# Side-chain changes in a minibinder against a cupin protein

The target is a cupin type-2 domain-containing protein from Oscillospiraceae.

Target sequence: MYTLSENCPRKDVCVQNGKGLIHIKDLTDKEGLYGHGRMFAHVTVDPGCSIGYHNHEHETEFYYIIKGEAVFNDDGKEVIVHAGDICATGYGHYHGLENRTEEPVELIALIVME

Starting sequence of the 90-residue minibinder: MSEALKEAVKAILFEEQQGINDVVQDLKEAGEGSKEEIAAVSRQKAGEAVQAAIQQVRENFPDLPEAEFQEVVQFLFQEGEEYLDNQSLL

In silico complex, binder last:
């Protein structure tokens, strides 16, 4: 089974009370994750936009950076991440991600559920 | 209602929602409110954004037929609920 990029569902939404709209392209649906996850997506964060600071419960979220430079907030500590870097936020921890540059940030998001 | 009107009222609501996000982020970063307290504030502020957008539609489109205005009100409430639902996507 395959899905061409133009056929992937897309939405532009404000996420976790962040700045601006985040572009989400779903790479699979909930059925494709067999109840073990709720997101597998290509995410674009435009200049000045952010995924707001928040926590996870009963799940872990990964951001794999594929393009650009982002500020990752890891339990209140800011770290700059680039392509090839992996961010993981487990049960009870907080994170956010902001694009403070003039170029898009692209990442793959995966949420694995307990 | 027309696609042009949908885009105009979505833009009005979006501006209201951006102003609320900073307030909610400040609460999250202060770290003293429970998850439930922050969610309640977020829900209250999202409702206020919809009410403010409704008022701006009255002001910016004073000649809108009442039936179409009610469609806009219903649309704005639906968009406000989607805003809340979308917060947990990532």
């Amino acid at each position: 089974m395959y899905t061409l990029s133009e056929n992937c569902p897309r939405k532009d939404v404000c996420v976790q009370n962040g700045k601006g709209l985040i572009h989400i392209k779903d790479l699979t649906d909930k059925e494709g994750l067999y109840g073990h996850g709720r997101m597998f997506a290509h995410v674009t964060v435009d200049p000045g936009c952010s995924i707001g600071y928040h926590n996870h419960e009963h799940e872990t979220e990964f951001y794999y950076i594929i393009k650009g430079e982002a500020v990752f907030n890891d339990d209140g500590k800011e770290v700059i991440v680039h392509a090839g870097d992996i961010c993981a936020t487990g049960y009870g921890h907080y994170h956010g991600l902001e694009n403070r540059t003039e170029e898009p940030v692209e990442l793959i998001a995966l949420i694995v559920m307990e | 209602m027309s696609e042009a009107l949908k885009e105009a009222v979505k833009a009005i609501l979006f501006e209201e929602q951006q102003g609320i996000n900073d307030v909610v982020q400040d609460l999250k970063e202060a770290g003293e409110g429970s998850k439930e307290e922050i969610a309640a504030v977020s829900r209250q502020k999202a409702g206020e954004a919809v009410q403010a957008a409704i008022q701006q539609v009255r002001e910016n489109f004073p000649d809108l037929p009442e039936a179409e205005f009610q469609e806009v009100v219903q649309f704005l409430f639906q968009e406000g609920e989607e805003y809340l639902d979308n917060q947990s996507l990532l």

All structures and outcomes here are computed predictions, untested by experiment.

The target's site includes a loop from C14 to L21, a neighboring stretch around Y53 and H54, and a hydrophobic patch formed by V15, I24, M39, V43 and I51. The binder meets it with helix 1, the end of helix 3 and a short C-terminal tail. Each mutant is made from the best design so far and compared with it.

## K28R

What happens when arginine replaces lysine at this helix 1 position? The modelled interface improves. Both residues hydrogen-bond to the backbone of target Q16 and Y53 and rest against Y53. Arginine also bonds to the Q16 side chain and reaches target H54, plausibly because its guanidinium group is broader and has more donors. K28R is carried forward.

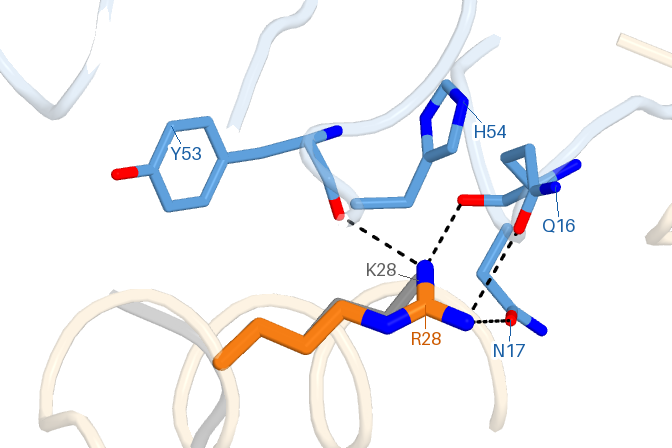
K28R, with the old side chain in gray, the new one in orange and target Q16, N17, Y53 and H54 in blue. Throughout, dashed lines are the polar contacts of just the one model drawn; a bond that most other predictions lack is treated as absent in the text.

## E29K

How does reversing the charge of the next residue play out? Predicted affinity rises. Glutamate only grazes target Y53, whereas lysine lies against it, and its longer hydrocarbon stem may suit the aromatic ring. E29K joins K28R.

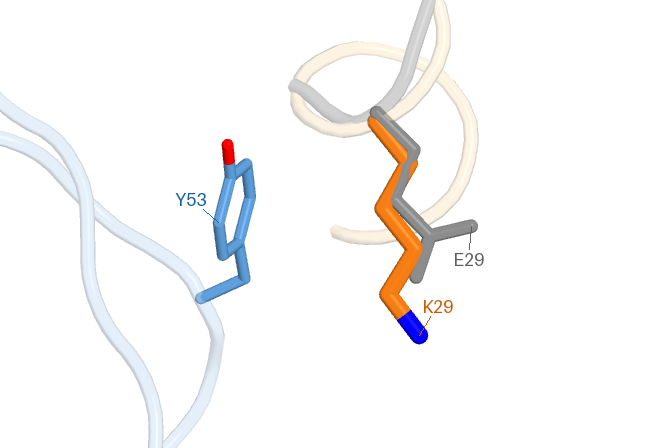
E29K beside target Y53.

## D22E

Does it matter if this helix 1 aspartate is lengthened to glutamate? Predicted affinity is about the same. Neither residue makes lasting contact with the target, so the extra methylene probably has nothing to act on. D22 stays.

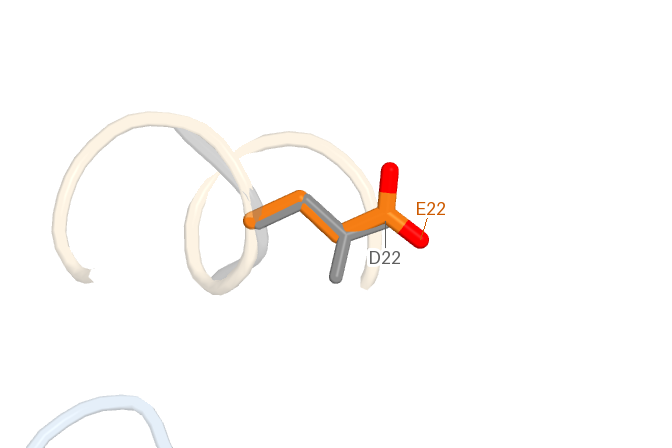
D22E, with no target residue close enough to be drawn.

## R28K

What if position 28 returns to lysine, now with K29 beside it? The change is computed to be unfavorable. Lysine still touches target Y53, but loses arginine's contact with H54 and its hydrogen bonds to Q16, N17 and the Y53 backbone. Arginine thus appears to engage this polar region better with either neighbor, and R28 is kept.

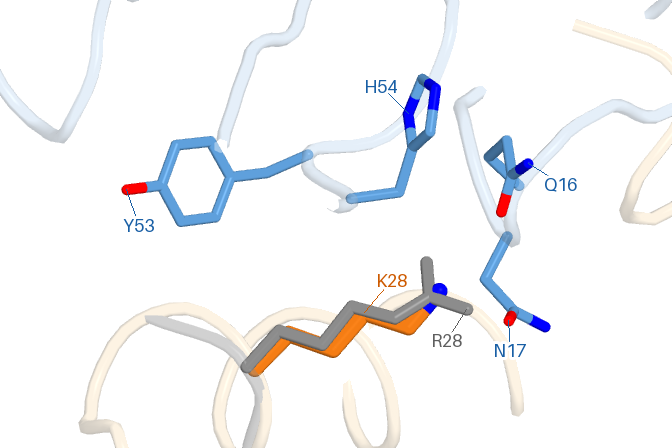
R28K with target Q16, N17, Y53 and H54.

## I20V

What comes of shortening a helix 1 isoleucine to valine? This mutant is expected to be a stronger binder. Both residues merely brush target N17, so the contacts do not explain the gain. The best design so far becomes K28R+E29K+I20V.

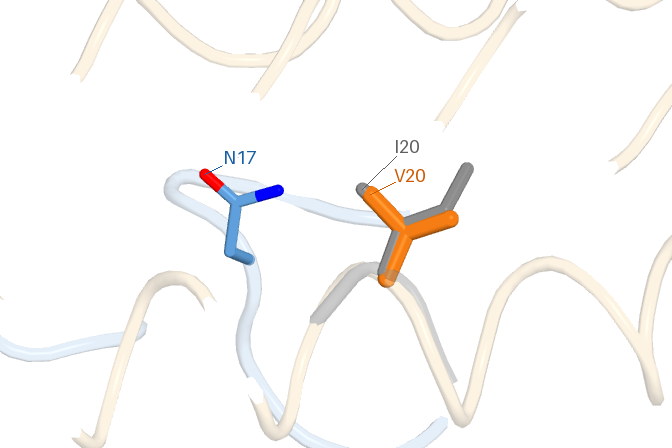
I20V near target N17.

## N21H

How does histidine fare in place of the adjacent asparagine? The modelled interface deteriorates sharply. Asparagine hydrogen-bonds to target N17 and the G18 backbone. Histidine keeps the G18 bond and presses against target C14, N17 and G18, but loses the bond to N17. The ring may fit this loop less well than a small amide, and a new salt bridge from binder D22 to target K19 does not compensate. N21 remains.

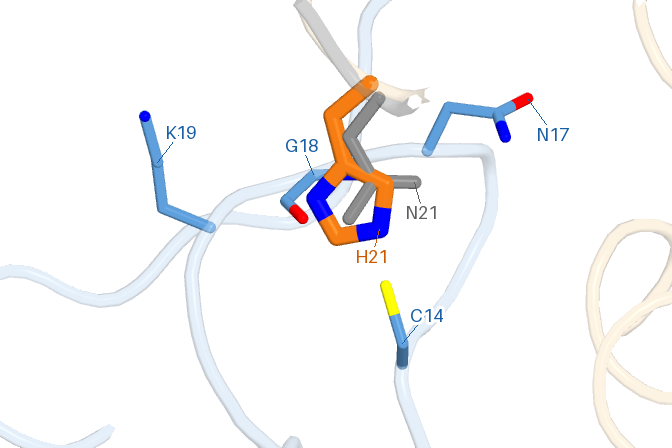
N21H with target C14, N17, G18 and K19.

## Q87Y

What does tyrosine do in place of glutamine at the end of helix 3? Predicted affinity falls steeply. The glutamine side chain hydrogen-bonds to the backbone of target C14, Q16 and N17. Tyrosine leans on N17 and retains a backbone-to-backbone bond with Q16, but those side-chain bonds vanish. The binder's tail also loses contacts, from S88 to target R38 and from L89 to target I24, suggesting that the ring disturbs its placement. Q87 is retained.

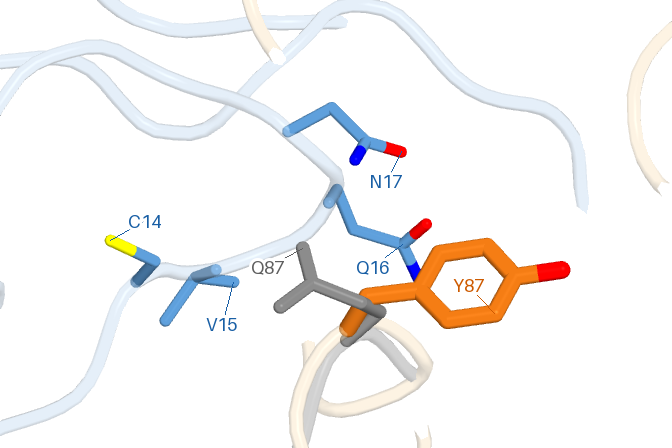
Q87Y with target C14, V15, Q16 and N17.

## Y83I

What follows when this helix 3 tyrosine becomes isoleucine? The change is computed to be roughly neutral. Tyrosine sits against target C14 and hydrogen-bonds to N17, while isoleucine has no persistent contact. New bonds from binder Q18 to the target G20 backbone and from binder S42 to target N17 may offset the loss. The change is not adopted.

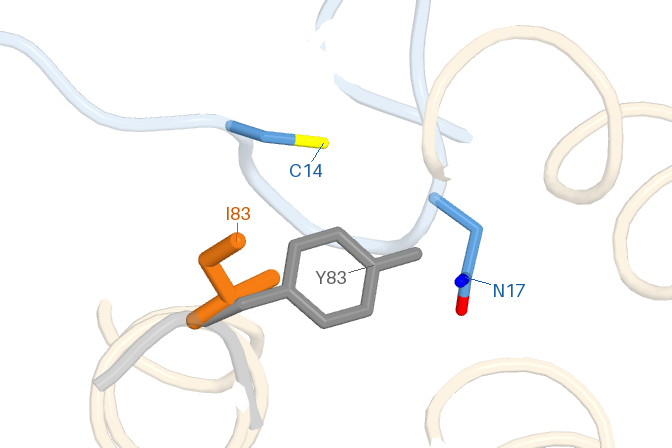
Y83I near target C14 and N17.

## Y83N

And what about a small, polar asparagine there? Predicted affinity again holds about level. The position loses its contacts with target C14 and N17, while binder Q18 gains contacts with target K19 and G20. The tyrosine's contacts seem dispensable, though with no improvement Y83 stays.

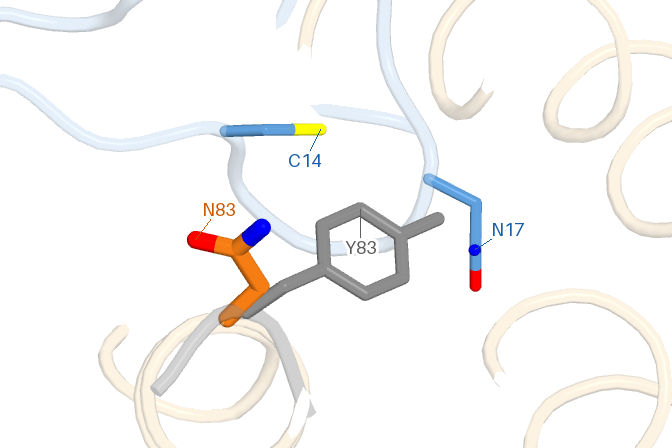
Y83N near target C14 and N17.

## L90R

How does the design respond to arginine as its last residue? It is expected to be a much weaker binder. Leucine nestles among target V15, I24, M39, V43 and I51, while its backbone bonds to Q16 and H54. Arginine forms a salt bridge with target D26, but gives up V43, I51 and those backbone bonds, and comes close to the positive charge of target K11. A charged group seems poorly matched to this hydrophobic patch. L90 is kept.

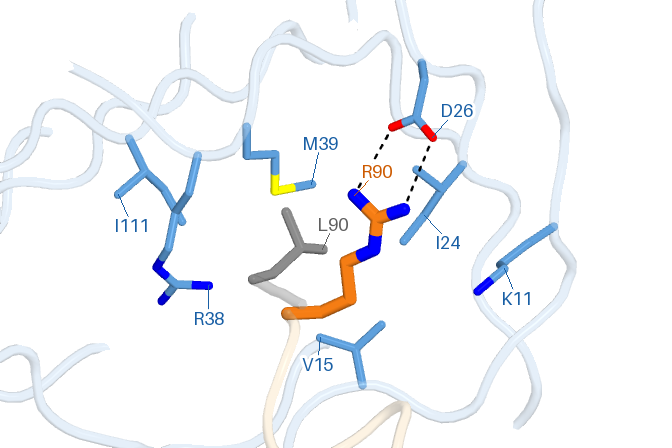
L90R among target K11, V15, I24, D26, R38, M39 and I111.

## S88T

Does swapping the tail's serine for threonine make a difference? The modelled interface is about as good as before. Either residue bonds to target R38 through its own backbone, which may be why the added methyl group matters little. S88 remains.

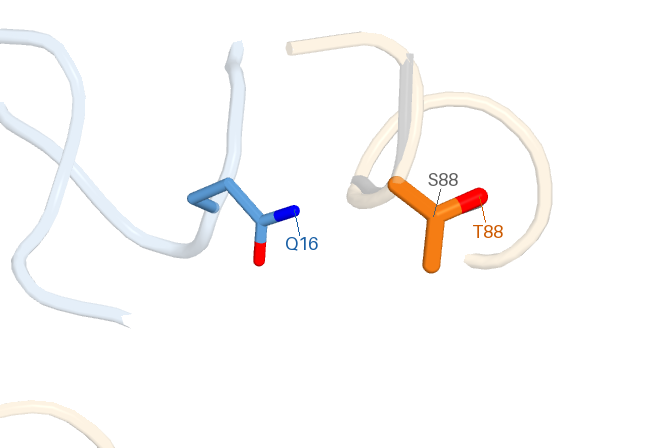
S88T near target Q16.

## K29V

What is the effect of valine at position 29 in helix 1? Predicted affinity hardly moves. Lysine lies against target Y53, which valine scarcely reaches. That contact alone is therefore unlikely to explain the earlier gain from E29K, and removing glutamate may have mattered more. K29 stays.

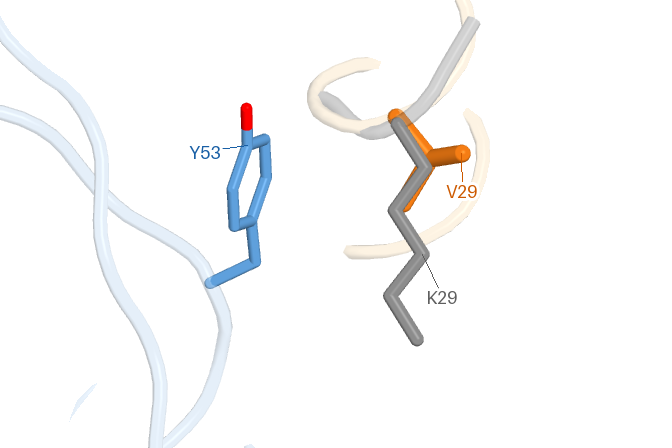
K29V beside target Y53.

## Y83F

What if the tyrosine in helix 3 loses only its hydroxyl? This mutant is expected to bind about equally well. Phenylalanine keeps the contact with target C14 but cannot hydrogen-bond to N17. Taken with the isoleucine and asparagine mutants, this suggests that neither hydroxyl nor ring is essential. The best design so far keeps Y83.

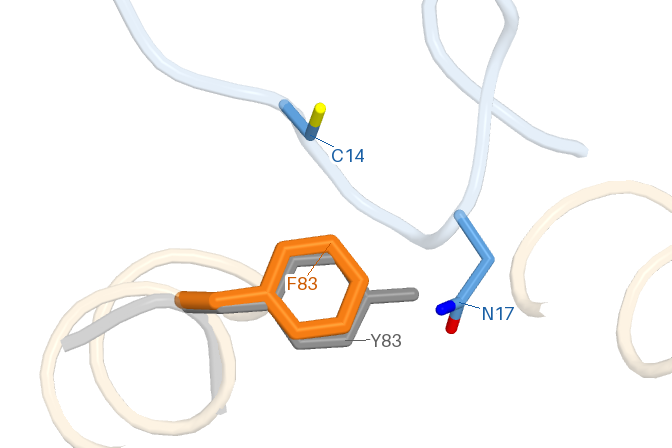
Y83F near target C14 and N17.

## L90H

How does histidine compare with leucine at the C-terminus? It is computed to be strongly unfavorable. Histidine still touches target V15 and M39 and adds a hydrogen bond to E61, but loses I24, V43, I51 and the backbone bond to H54. As with arginine, a new polar partner apparently cannot repay the lost hydrophobic fit. L90 is retained.

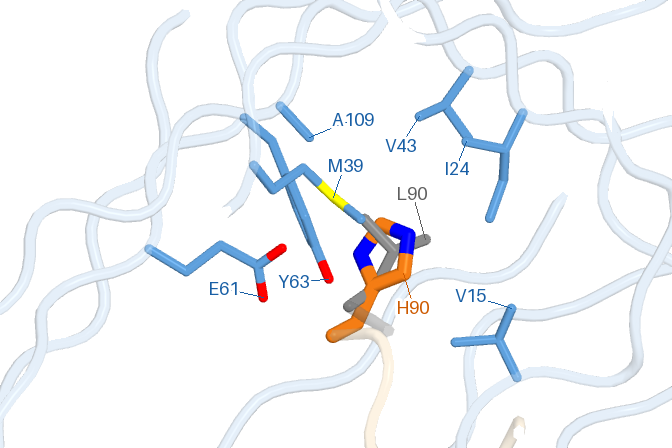
L90H among target V15, I24, M39, V43, E61, Y63 and A109.

## Q25R

What happens when arginine takes over from this helix 1 glutamine? The modelled interface deteriorates greatly. Glutamine bridges the backbones of target Q16 and Y53 while fitting against N17, G52 and Y53. Arginine bonds only to the N17 backbone. Binder R28 and K29 also stop resting against target Y53, and R28 loses H54, so the longer side chain seems to unsettle its neighbors. Q25 stays.

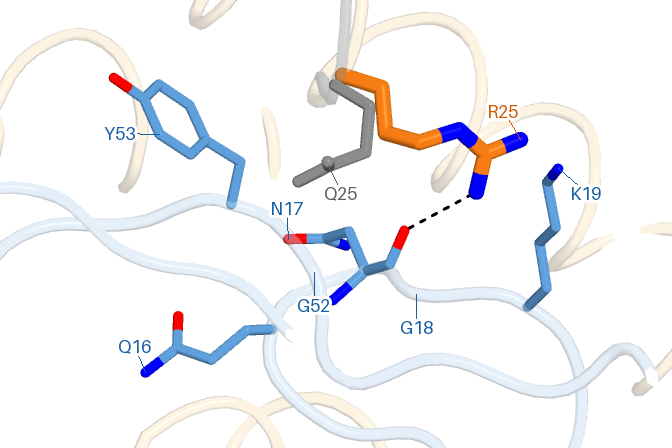
Q25R with target Q16, N17, G18, K19, G52 and Y53.

## Q87A

What results from trimming position 87 in helix 3 to alanine? Predicted affinity falls. The residue's backbone still bonds to target Q16, but its side-chain bonds to the backbone of C14, Q16 and N17 are gone. Both alanine and tyrosine point to a need for the amide, and alanine may cost less because the tail keeps its contacts. Q87 is kept.

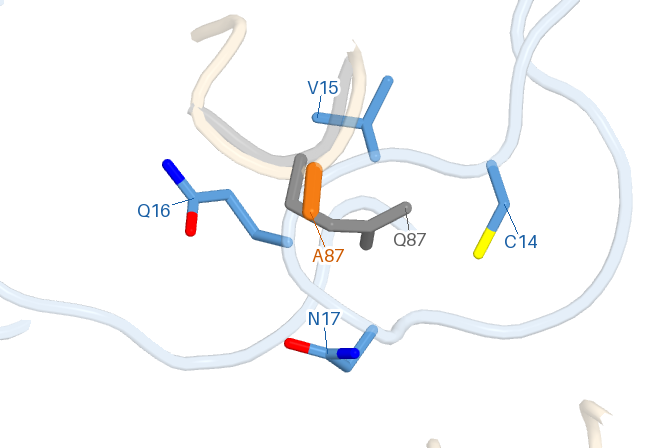
Q87A with target C14, V15, Q16 and N17.

## The best design overall

I20V+K28R+E29K heads the series. It is expected to be a much stronger binder than the starting design, and its interface is modelled with confidence.

Final sequence: MSEALKEAVKAILFEEQQGVNDVVQDLRKAGEGSKEEIAAVSRQKAGEAVQAAIQQVRENFPDLPEAEFQEVVQFLFQEGEEYLDNQSLL

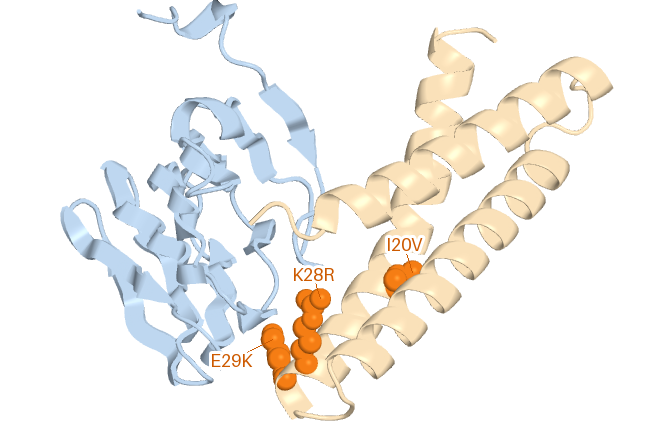
The whole final complex, with the target in pale blue, the binder in pale orange and the side chains of I20V+K28R+E29K as orange spheres.

## What this target wants from a binder

The predictions favor a binder that hydrogen-bonds to the target's loop backbone and covers its hydrophobic patch. Amides at binder N21, Q25 and Q87 engage the target's C14 to G18 stretch, with Q25 also reaching Y53. Arginine is preferred to lysine at binder position 28, where it spans target Q16, N17, Y53 and H54. At the binder's C-terminus, the nonpolar L90 suits the patch around target V15, I24 and M39.

Elsewhere in the binder, valine is favored over isoleucine at position 20 for reasons the contacts leave open, and lysine or valine over glutamate at 29. Positions 22, 83 and 88 tolerate the changes tried.

The predictions argue against replacing the amides at 21, 25 and 87 with bulkier side chains, trimming away the amide at 87, or putting a polar or charged residue at 90, even when the change brings a new hydrogen bond or salt bridge.